# Mutating a nanobody against a VRR-NUC domain

A protein surface crowded with charges is awkward to bind. Its side chains are already comfortable in water, so a binder has to replace the water it displaces with suitable polar partners, while finding nonpolar surface to rest against. This site on a VRR-NUC domain-containing protein posed that problem, with glutamates and aspartates lying among arginines and lysines across helices, strands and loops.

All structures and outcomes described here were computational predictions, and none was measured in an experiment.

The target sequence: MRESQIEKALVQQVKALGGEVRKVKWIGRNSAPDRLVMIKGNSFWAELKAPGEKPTPAQAREHERMRNMGQRIEVIDSIEQIQDLLK

The starting nanobody (VHH): QVQLVESGGGMVQPGGSLRLSCAASGFLFKNFYMAWVRRAPGKGPEWVSTIRSFNGTTYYADSVKGRFTISRDNAKNTLYLQMNSLKPEDTALYYCARVLYISHYSDPDYLDYWGQGTQVTVSS

Structure prediction before any mutation:
């Protein structure tokens, strides 16, 4: 399973719920989550990984900073995880 | 500084109940997933249960389903484990832990902070 298959499934399932997905990059900073998922009443940032890959240490530090500021951060490394995350 | 402090352990007879608490500080508790892990004598860590931060979804090891209930009180920065129908096999040191990512909610390598543990002993 490739990261691109996970991305496609995420976009399809979010769109089915009336949501939007946007690609994310920080300007002047590294380690942004890959996507912002926007669903009415519940949005989150998503890091997409191939199965078995971890966020890098820099990504993990950025995720912790963001969570401490009230943001929801999810790592998705399989298609099967997506339904559970969208509930 | 992240701190997790467990309490509520003790000695109980088979069939009894205990409620464990974990006081958390040093992070925005309501935004982190939390777990209970236990370590029986002579064994490695065994994941027990995880609870999500935002929607309260819970996960349980097969060995405790139907008997244990994880819960949290975000206003008090406290995680709970209600343990019912206790068995001698539940005897262990119980740890509160912070979960890095829900995709790995039962993998001890993805628990970045652990408490000191509280002992639960189930015997006649």
């Amino acid at each position: 399973m490739r990261e691109s298959q996970i991305e496609k499934a995420l976009v399809q399932q979010v769109k089915a719920l009336g949501g939007e997905v946007r690609k994310v990059k920080w300007i002047g900073r590294n380690s942004a989550p890959d996507r912002l998922v926007m669903i009415k009443g519940n949005s989150f940032w998503a890091e997409l990984k191939a199965p078995g890959e971890k966020p890098t240490p820099a990504q993990a530090r950025e995720h912790e900073r963001m969570r401490n500021m009230g943001q929801r951060i999810e790592v998705i490394d399989s298609i099967e995880q997506i339904q559970d995350l969208l509930k | 500084q992240v701190q997790l402090v467990e309490s509520g352990g003790g000695m109980v007879q088979p069939g009894g109940s205990l409620r464990l608490s974990c006081a958390a500080s040093g992070f925005l508790f309501k935004n982190f997933y939390m777990a209970w892990v236990r370590r029986a004598p002579g064994k490695g860590p065994e994941w027990v249960s995880t609870i999500r931060s935002f929607n309260g979804t819970t996960y349980y090891a097969d060995s405790v389903k139907g008997r244990f209930t994880i819960s949290r009180d975000n206003a008090k920065n406290t995680l709970y484990l209600q343990m019912n129908s206790l068995k001698p096999e539940d005897t262990a040191l119980y740890y509160c832990a912070r979960v890095l990512y829900i995709s790995h909610y039962s993998d001890p390598d993805y628990l970045d902070y652990w408490g000191q543990g509280t002992q639960v002993t189930v015997s006649s």

Residues are numbered sequentially along each chain, without an antibody numbering scheme. In the starting model, all three of the nanobody's binding loops reached the target. CDR1 lay against the helix carrying Glu64, Arg67 and Asn68 and extended to Glu74. CDR2 met target Arg72, Asp84 and Lys87, while CDR3 reached target Lys54, Pro55, Val75 and Asp77. A script chose the mutations and made each mutant from the best design so far, here called the template.

The first mutant changed threonine 57 to asparagine in CDR2, and predicted affinity stayed about the same. Thr57 had no consistent partner, whereas Asn57 formed a hydrogen bond to target Asp84. An exposed hydrogen bond often does little more than replace one with water, which may be why it brought no advantage. The starting design remained the template.

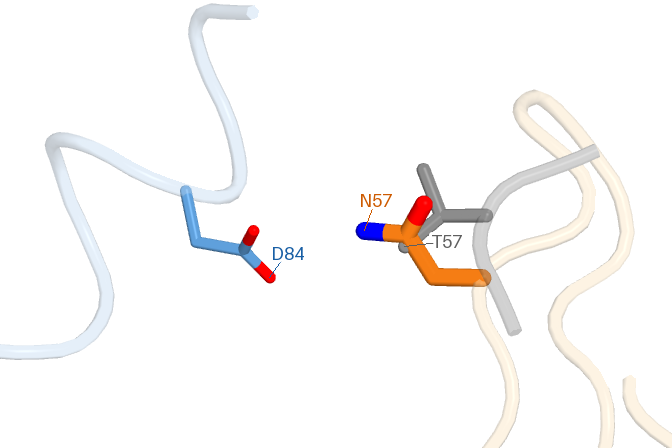
Threonine 57 to asparagine beside target Asp84, with the old side chain in gray, the new one in orange and the target in blue. These views use one predicted model apiece and draw its polar contacts as dashes; the description keeps to bonds found in a majority of the models.

Changing phenylalanine 27 to asparagine in CDR1 and tyrosine 101 to tryptophan in CDR3 was predicted to weaken binding. Phe27 had only grazed target Asn68, but Tyr101 had nestled among target Pro55, His63, Arg67 and Val75 and hydrogen-bonded to His63. The larger ring may have fitted poorly there, although the mutant could not be placed reliably and neither mutation was tested alone.

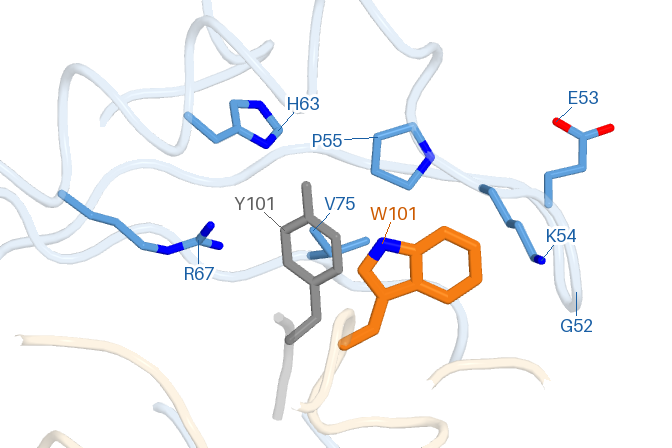
Tyrosine 101 to tryptophan, near target Pro55, His63, Arg67 and Val75.

The next mutant combined phenylalanine 32 to tyrosine, asparagine 55 to glycine and histidine 104 to glutamate, one in each loop, and the modelled interaction got much weaker. In the template, Phe32 rested on the target helix, Asn55 bonded to the backbone of target Lys87, and His104 bonded to target Asp77. A glutamate facing that aspartate could have been repelled, but there was no trustworthy structure to check this against.

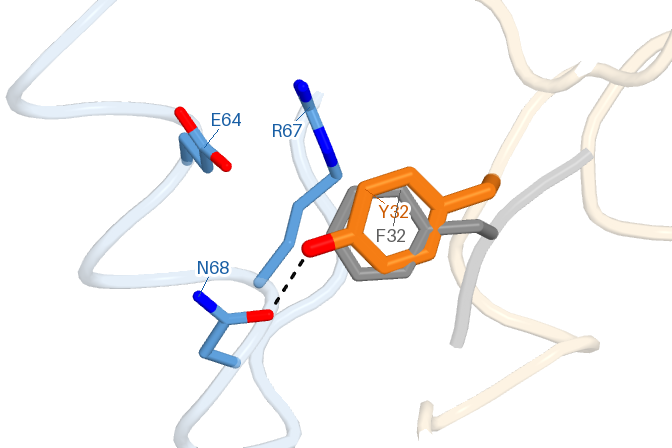
Phenylalanine 32 to tyrosine, with target Glu64, Arg67 and Asn68.

With arginine 52 to serine and phenylalanine 54 to glutamine, both in CDR2, predicted affinity fell. Arg52 had sat close to the like charge of target Arg72, but it also formed a salt bridge with target Asp84 and bonded to its backbone. Phe54 had leaned on Arg72. The mutant's position was uncertain, though losing these contacts plausibly cost more than relieving the repulsion returned.

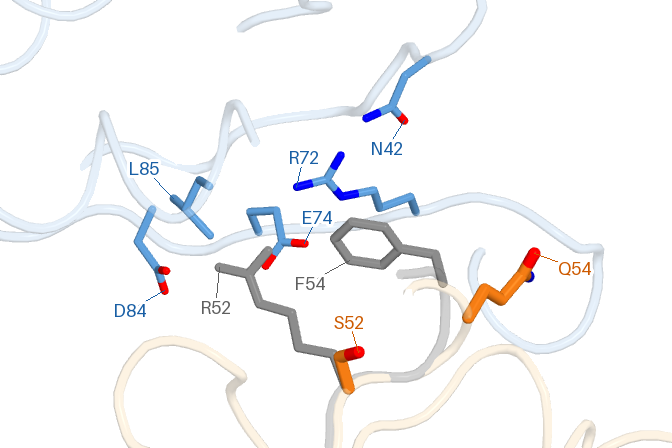
Arginine 52 to serine and phenylalanine 54 to glutamine, overlaid on the template's pose near target Arg72, Glu74 and Asp84.

Mutating tyrosine 59 to tryptophan in CDR2 left the modelled interaction essentially unchanged. The tyrosine's hydrogen bond to target Asp84 disappeared, and the tryptophan found no lasting partner. Binder Ser103 also lost its bond to the backbone of target Val75. These bonds seemed dispensable in that setting, but the mutant offered no gain and was not kept.

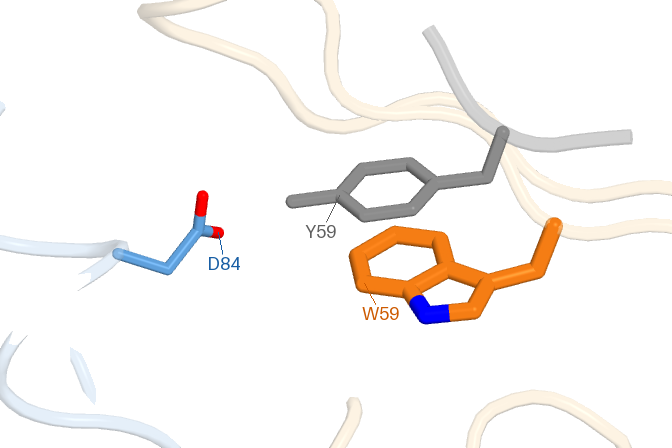
Tyrosine 59 to tryptophan, next to target Asp84.

Tyrosine 59 to histidine came together with two CDR3 mutations, arginine 98 to isoleucine and leucine 100 to aspartate, and predicted affinity fell sharply. Tyr59 had bonded to target Asp84, Arg98 had formed a salt bridge with target Glu64, and the backbone of Leu100 had bonded to target Arg67. No dependable complex emerged. Removing a positive charge and adding a negative one near Glu64 was a possible cause.

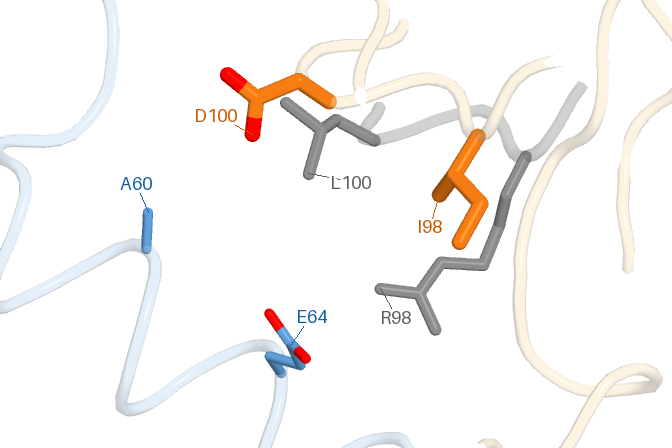
Leucine 100 to aspartate and arginine 98 to isoleucine, with target Ala60 and Glu64.

On its own, phenylalanine 54 to histidine was predicted to strengthen binding. The histidine lay against target Arg72, as the phenylalanine had. Elsewhere, binder Ser103 gained contact with target Gln81, and binder Asn31 lost a bond to the backbone of target Gly70. These small rearrangements did not clearly explain the gain. This mutant became the template.

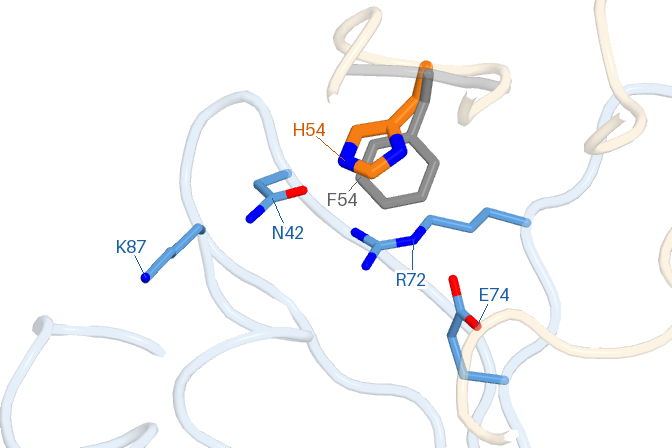
Phenylalanine 54 to histidine, among target Asn42, Arg72, Glu74 and Lys87.

Changing asparagine 31 to tryptophan in CDR1 and arginine 52 to tyrosine in CDR2 was expected to reduce affinity greatly. Trp31 still touched target Gly70 but lacked the asparagine's hydrogen bonds to the backbone of target Arg67 and Gln71. Tyr52 merely brushed target Asp84, where the arginine had made a salt bridge. Binder His54 gained a bond to target Arg72, apparently too little to offset the polar contacts lost from both loops.

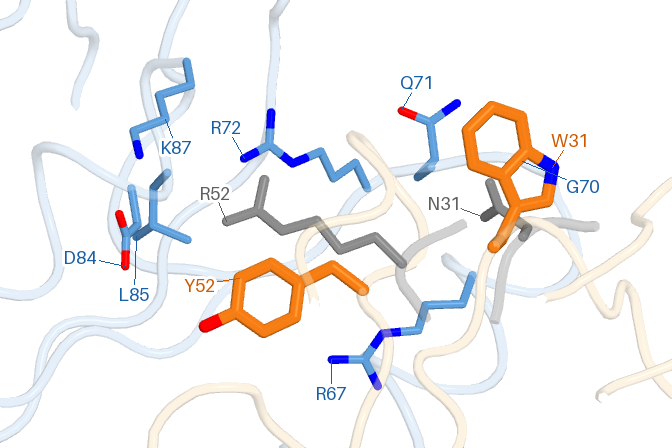
Asparagine 31 to tryptophan and arginine 52 to tyrosine, near target Arg67, Gly70, Gln71 and Asp84.

When the mutation was isoleucine 102 to glutamate in CDR3, the modelled interaction got weaker. Ile102 had only light contact with target Glu74 and Leu85. Glu102 formed a salt bridge with target Arg72 and a backbone hydrogen bond to Glu74, but it also brought its negative charge close to that of Glu74. Binder Asn31 lost its bond to target Gln71 as well. Repulsion and the cost of taking a carboxylate out of water may have outweighed the new bridge, a general risk where opposite charges sit side by side.

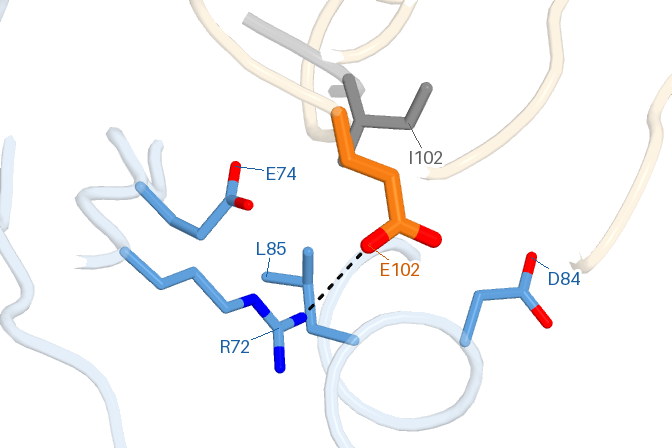
Isoleucine 102 to glutamate, with target Arg72, Glu74, Asp84 and Leu85.

Another CDR3 mutant paired tyrosine 101 to arginine with tyrosine 110 to tryptophan, and it was far inferior by the score. Tyr101 had covered the patch around target Pro55 and Val75, and Tyr110 had rested on target Lys54. An arginine might have been unwelcome so near target Arg67, but the binding geometry was unresolved and the two effects could not be separated.

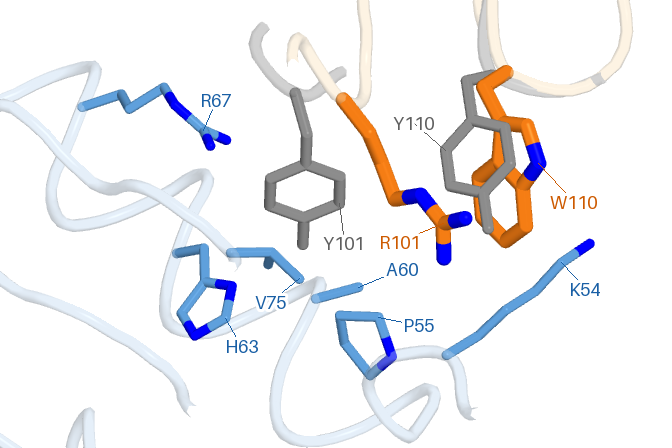
Tyrosine 101 to arginine and tyrosine 110 to tryptophan, overlaid on the template's pose near target Lys54, Pro55, Arg67 and Val75.

Leucine 28 to glutamate in CDR1, together with tyrosine 101 to asparagine, was predicted to weaken binding. Glu28 preserved the leucine's packing and backbone hydrogen bond with target Asn68. Asn101 touched only target Val75, giving up the ring's contacts with Pro55, His63 and Arg67. Binder Tyr33 and His104 picked up contacts elsewhere, while Asn31 lost its bond to target Gln71. The missing ring looked the likelier cause of the decline.

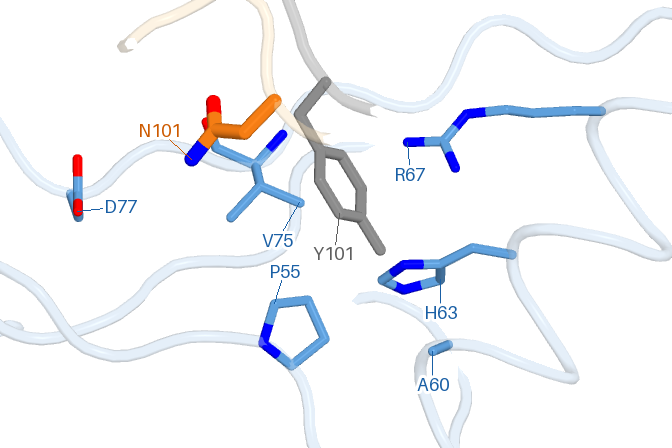
Tyrosine 101 to asparagine, among target Pro55, His63, Arg67 and Val75.

The next mutant carried tyrosine 33 to histidine in CDR1, histidine 54 back to phenylalanine in CDR2 and serine 103 to threonine in CDR3, and predicted affinity rose. His33 kept the hydrogen bond to target Glu74, and Phe54 touched target Gly41 and Asn42 as well as Arg72. Thr103 retained the serine's contacts with the Val75 backbone and Gln81 of the target and, with a methyl group more, also packed against Val75. Binder Tyr101 and Ile102 settled against Glu74, with Ile102 adding a backbone hydrogen bond. All three mutations passed into the template, though this comparison could not divide the credit.

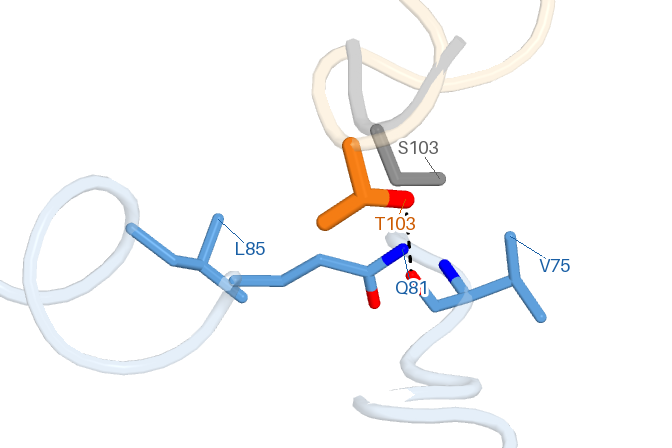
Serine 103 to threonine, with target Val75, Gln81 and Leu85.

Reverting histidine 33 to tyrosine, with nothing else altered, was expected to reduce affinity. Either side chain could hydrogen-bond to target Glu74, but with tyrosine, binder Tyr101 and Ile102 lost their contacts with that residue. New contacts with target Gly70 and Leu85 did not make up for it. This isolated a benefit of His33 in this template, perhaps because its smaller ring let CDR3 approach more closely. The histidine stayed.

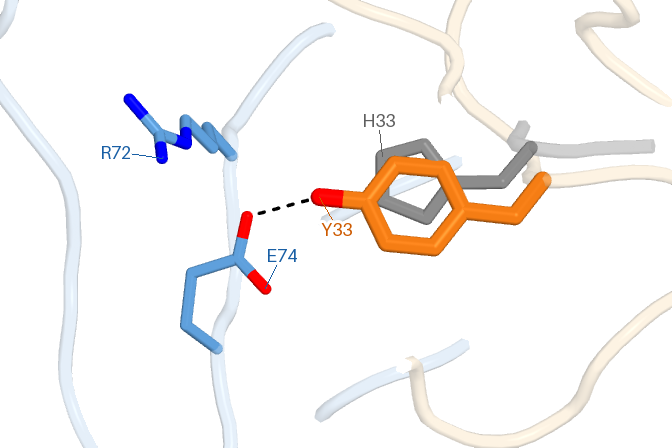
Histidine 33 to tyrosine, beside target Arg72 and Glu74.

With histidine 104 to arginine in CDR3, the modelled interaction got stronger. The histidine's bond to target Asp77 gave way to packing against target Glu80, and the nanobody shifted on the surface. Binder Arg52 left target Asp84, escaped the like charge of target Arg72 and formed a salt bridge with target Glu74. Binder Asn31 gained contacts with target Arg67 and Gly70. The benefit may have come both from a positive charge near acidic residues and from better charge pairing in another loop. Arg104 was carried forward.

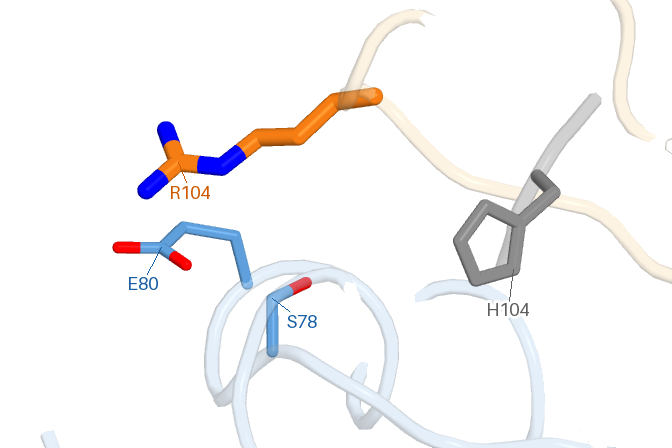
Histidine 104 to arginine near target Ser78 and Glu80, with the previous binder overlaid on the new pose.

Three CDR3 mutations followed, leucine 100 to phenylalanine, tyrosine 101 to tryptophan and tyrosine 105 to threonine, and predicted affinity fell steeply. The bigger rings touched more of the target, Phe100 adding Pro55 and Trp101 adding Lys49, Glu53 and Asp77. However, Tyr105 had lain across target Pro51, Gly52 and Asp77, whereas threonine hardly reached Asp77. Binder Asp109 also lost its salt bridge with target Lys54. Extra bulk in one part of the loop seemed a poor exchange for these losses.

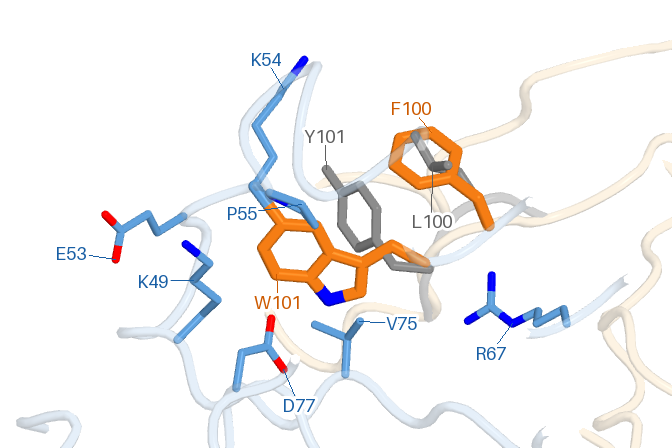
Tyrosine 101 to tryptophan and leucine 100 to phenylalanine, near target Lys54, Pro55, Val75 and Asp77.

Threonine 57 to isoleucine, combined with leucine 100 to arginine, was expected to enhance affinity. Thr57 by then touched target Asp84, and isoleucine extended that packing to target Lys87, whose long side chain offers nonpolar surface. Binder Asn55 gained a bond to the Lys87 backbone. Arg100 kept the backbone bond to target Arg67 and lost the leucine's contact with target Ala60, without forming a salt bridge. The visible gains were thus in CDR2, but neither mutation was isolated. Both entered the template.

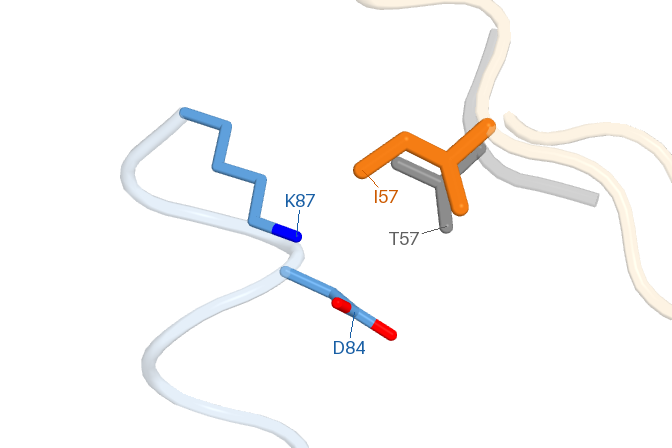
Threonine 57 to isoleucine, with target Asp84 and Lys87.

Changing isoleucine 102 to leucine was predicted to weaken binding. The backbone of Ile102 had hydrogen-bonded to target Gln81, which leucine only skimmed. The template's salt bridge between binder Arg104 and target Glu80 also broke, although binder Arg100 and Thr103 gained some packing. Isoleucine branches closer to the backbone than leucine does, and that may have helped hold the loop in shape.

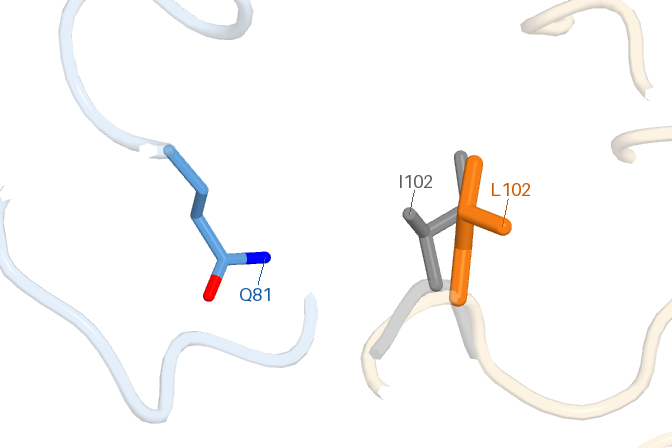
Isoleucine 102 to leucine, next to target Gln81.

After aspartate 109 to threonine in CDR3, predicted affinity was about level. A salt bridge with target Lys54 became a hydrogen bond to the same residue, suggesting that a neutral polar partner could serve there. The template kept its aspartate.

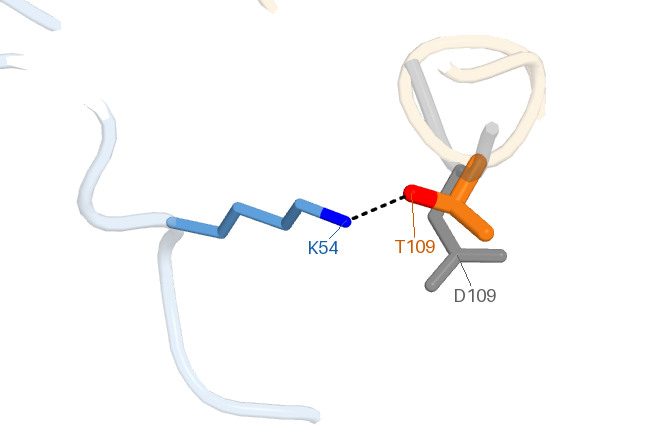
Aspartate 109 to threonine, beside target Lys54.

With phenylalanine 32 to tryptophan, arginine 52 to isoleucine and tyrosine 59 to arginine, the modelled interaction got far weaker. Trp32 no longer touched target Asn68, and Ile52 had nothing to replace the salt bridge with target Glu74. The nanobody moved, separating binder Leu28 from Asn68 and costing binder Asn31 its packing on target Arg67. Arg59 did form a salt bridge with target Asp84, and contacts appeared with target His63 and Leu85, but these apparently could not compensate.

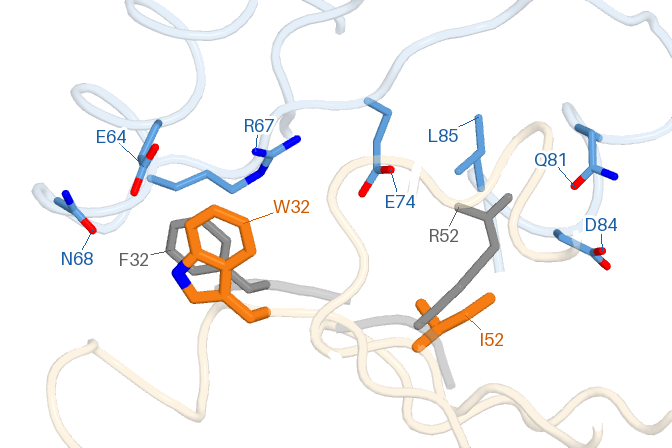
Phenylalanine 32 to tryptophan and arginine 52 to isoleucine, near target Glu64, Arg67, Asn68 and Glu74.

The best design overall was the template that acquired Ile57 and Arg100. It also differed from the start by His33, Thr103 and Arg104, with position 54 back at phenylalanine. Its interface was modelled with confidence, and its predicted affinity was far above that of the starting nanobody.

The final sequence: QVQLVESGGGMVQPGGSLRLSCAASGFLFKNFHMAWVRRAPGKGPEWVSTIRSFNGITYYADSVKGRFTISRDNAKNTLYLQMNSLKPEDTALYYCARVRYITRYSDPDYLDYWGQGTQVTVSS

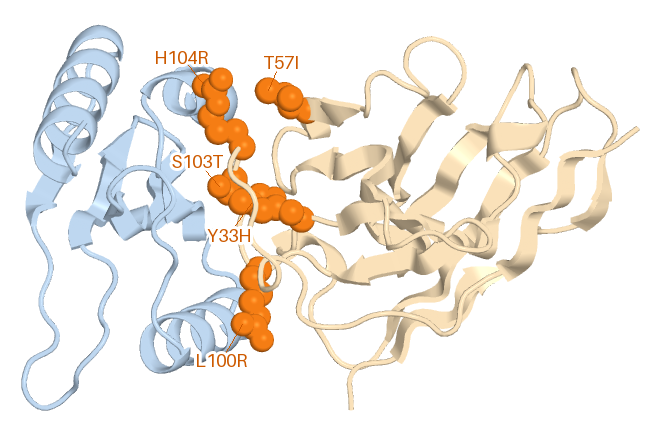
The whole final complex, with the target in pale blue, the binder in pale orange and the side chains that differ from the start as orange spheres.

Taken together, the predictions favored a binder that answered the target's charges with opposite ones. Binder Arg98, Arg52 and Arg104 paired with target Glu64, Glu74 and Glu80, respectively. Binder Asp107 and Asp109 met target Lys54, although threonine served about as well at 109. Compact polar side chains suited CDR1, where Asn31 bonded to the target backbone and histidine was preferred over tyrosine at 33, facing Glu74.

Between the charges, the favored designs placed rings: Phe32 on the target helix, phenylalanine or histidine at 54 on target Arg72, Tyr101 on target Pro55 and Val75, and Tyr105 on target Pro51 and Gly52. Much of that evidence came from combined mutations, as did the support for Ile57, Arg100 and Thr103, whereas isoleucine at 102 beat both leucine and glutamate directly. Every mutant that replaced Tyr101, Phe32 or Arg52 fared worse, though always alongside other changes. The predictions therefore favored keeping those residues, and avoiding new acids beside the target's acids or larger rings that came at the expense of existing polar contacts.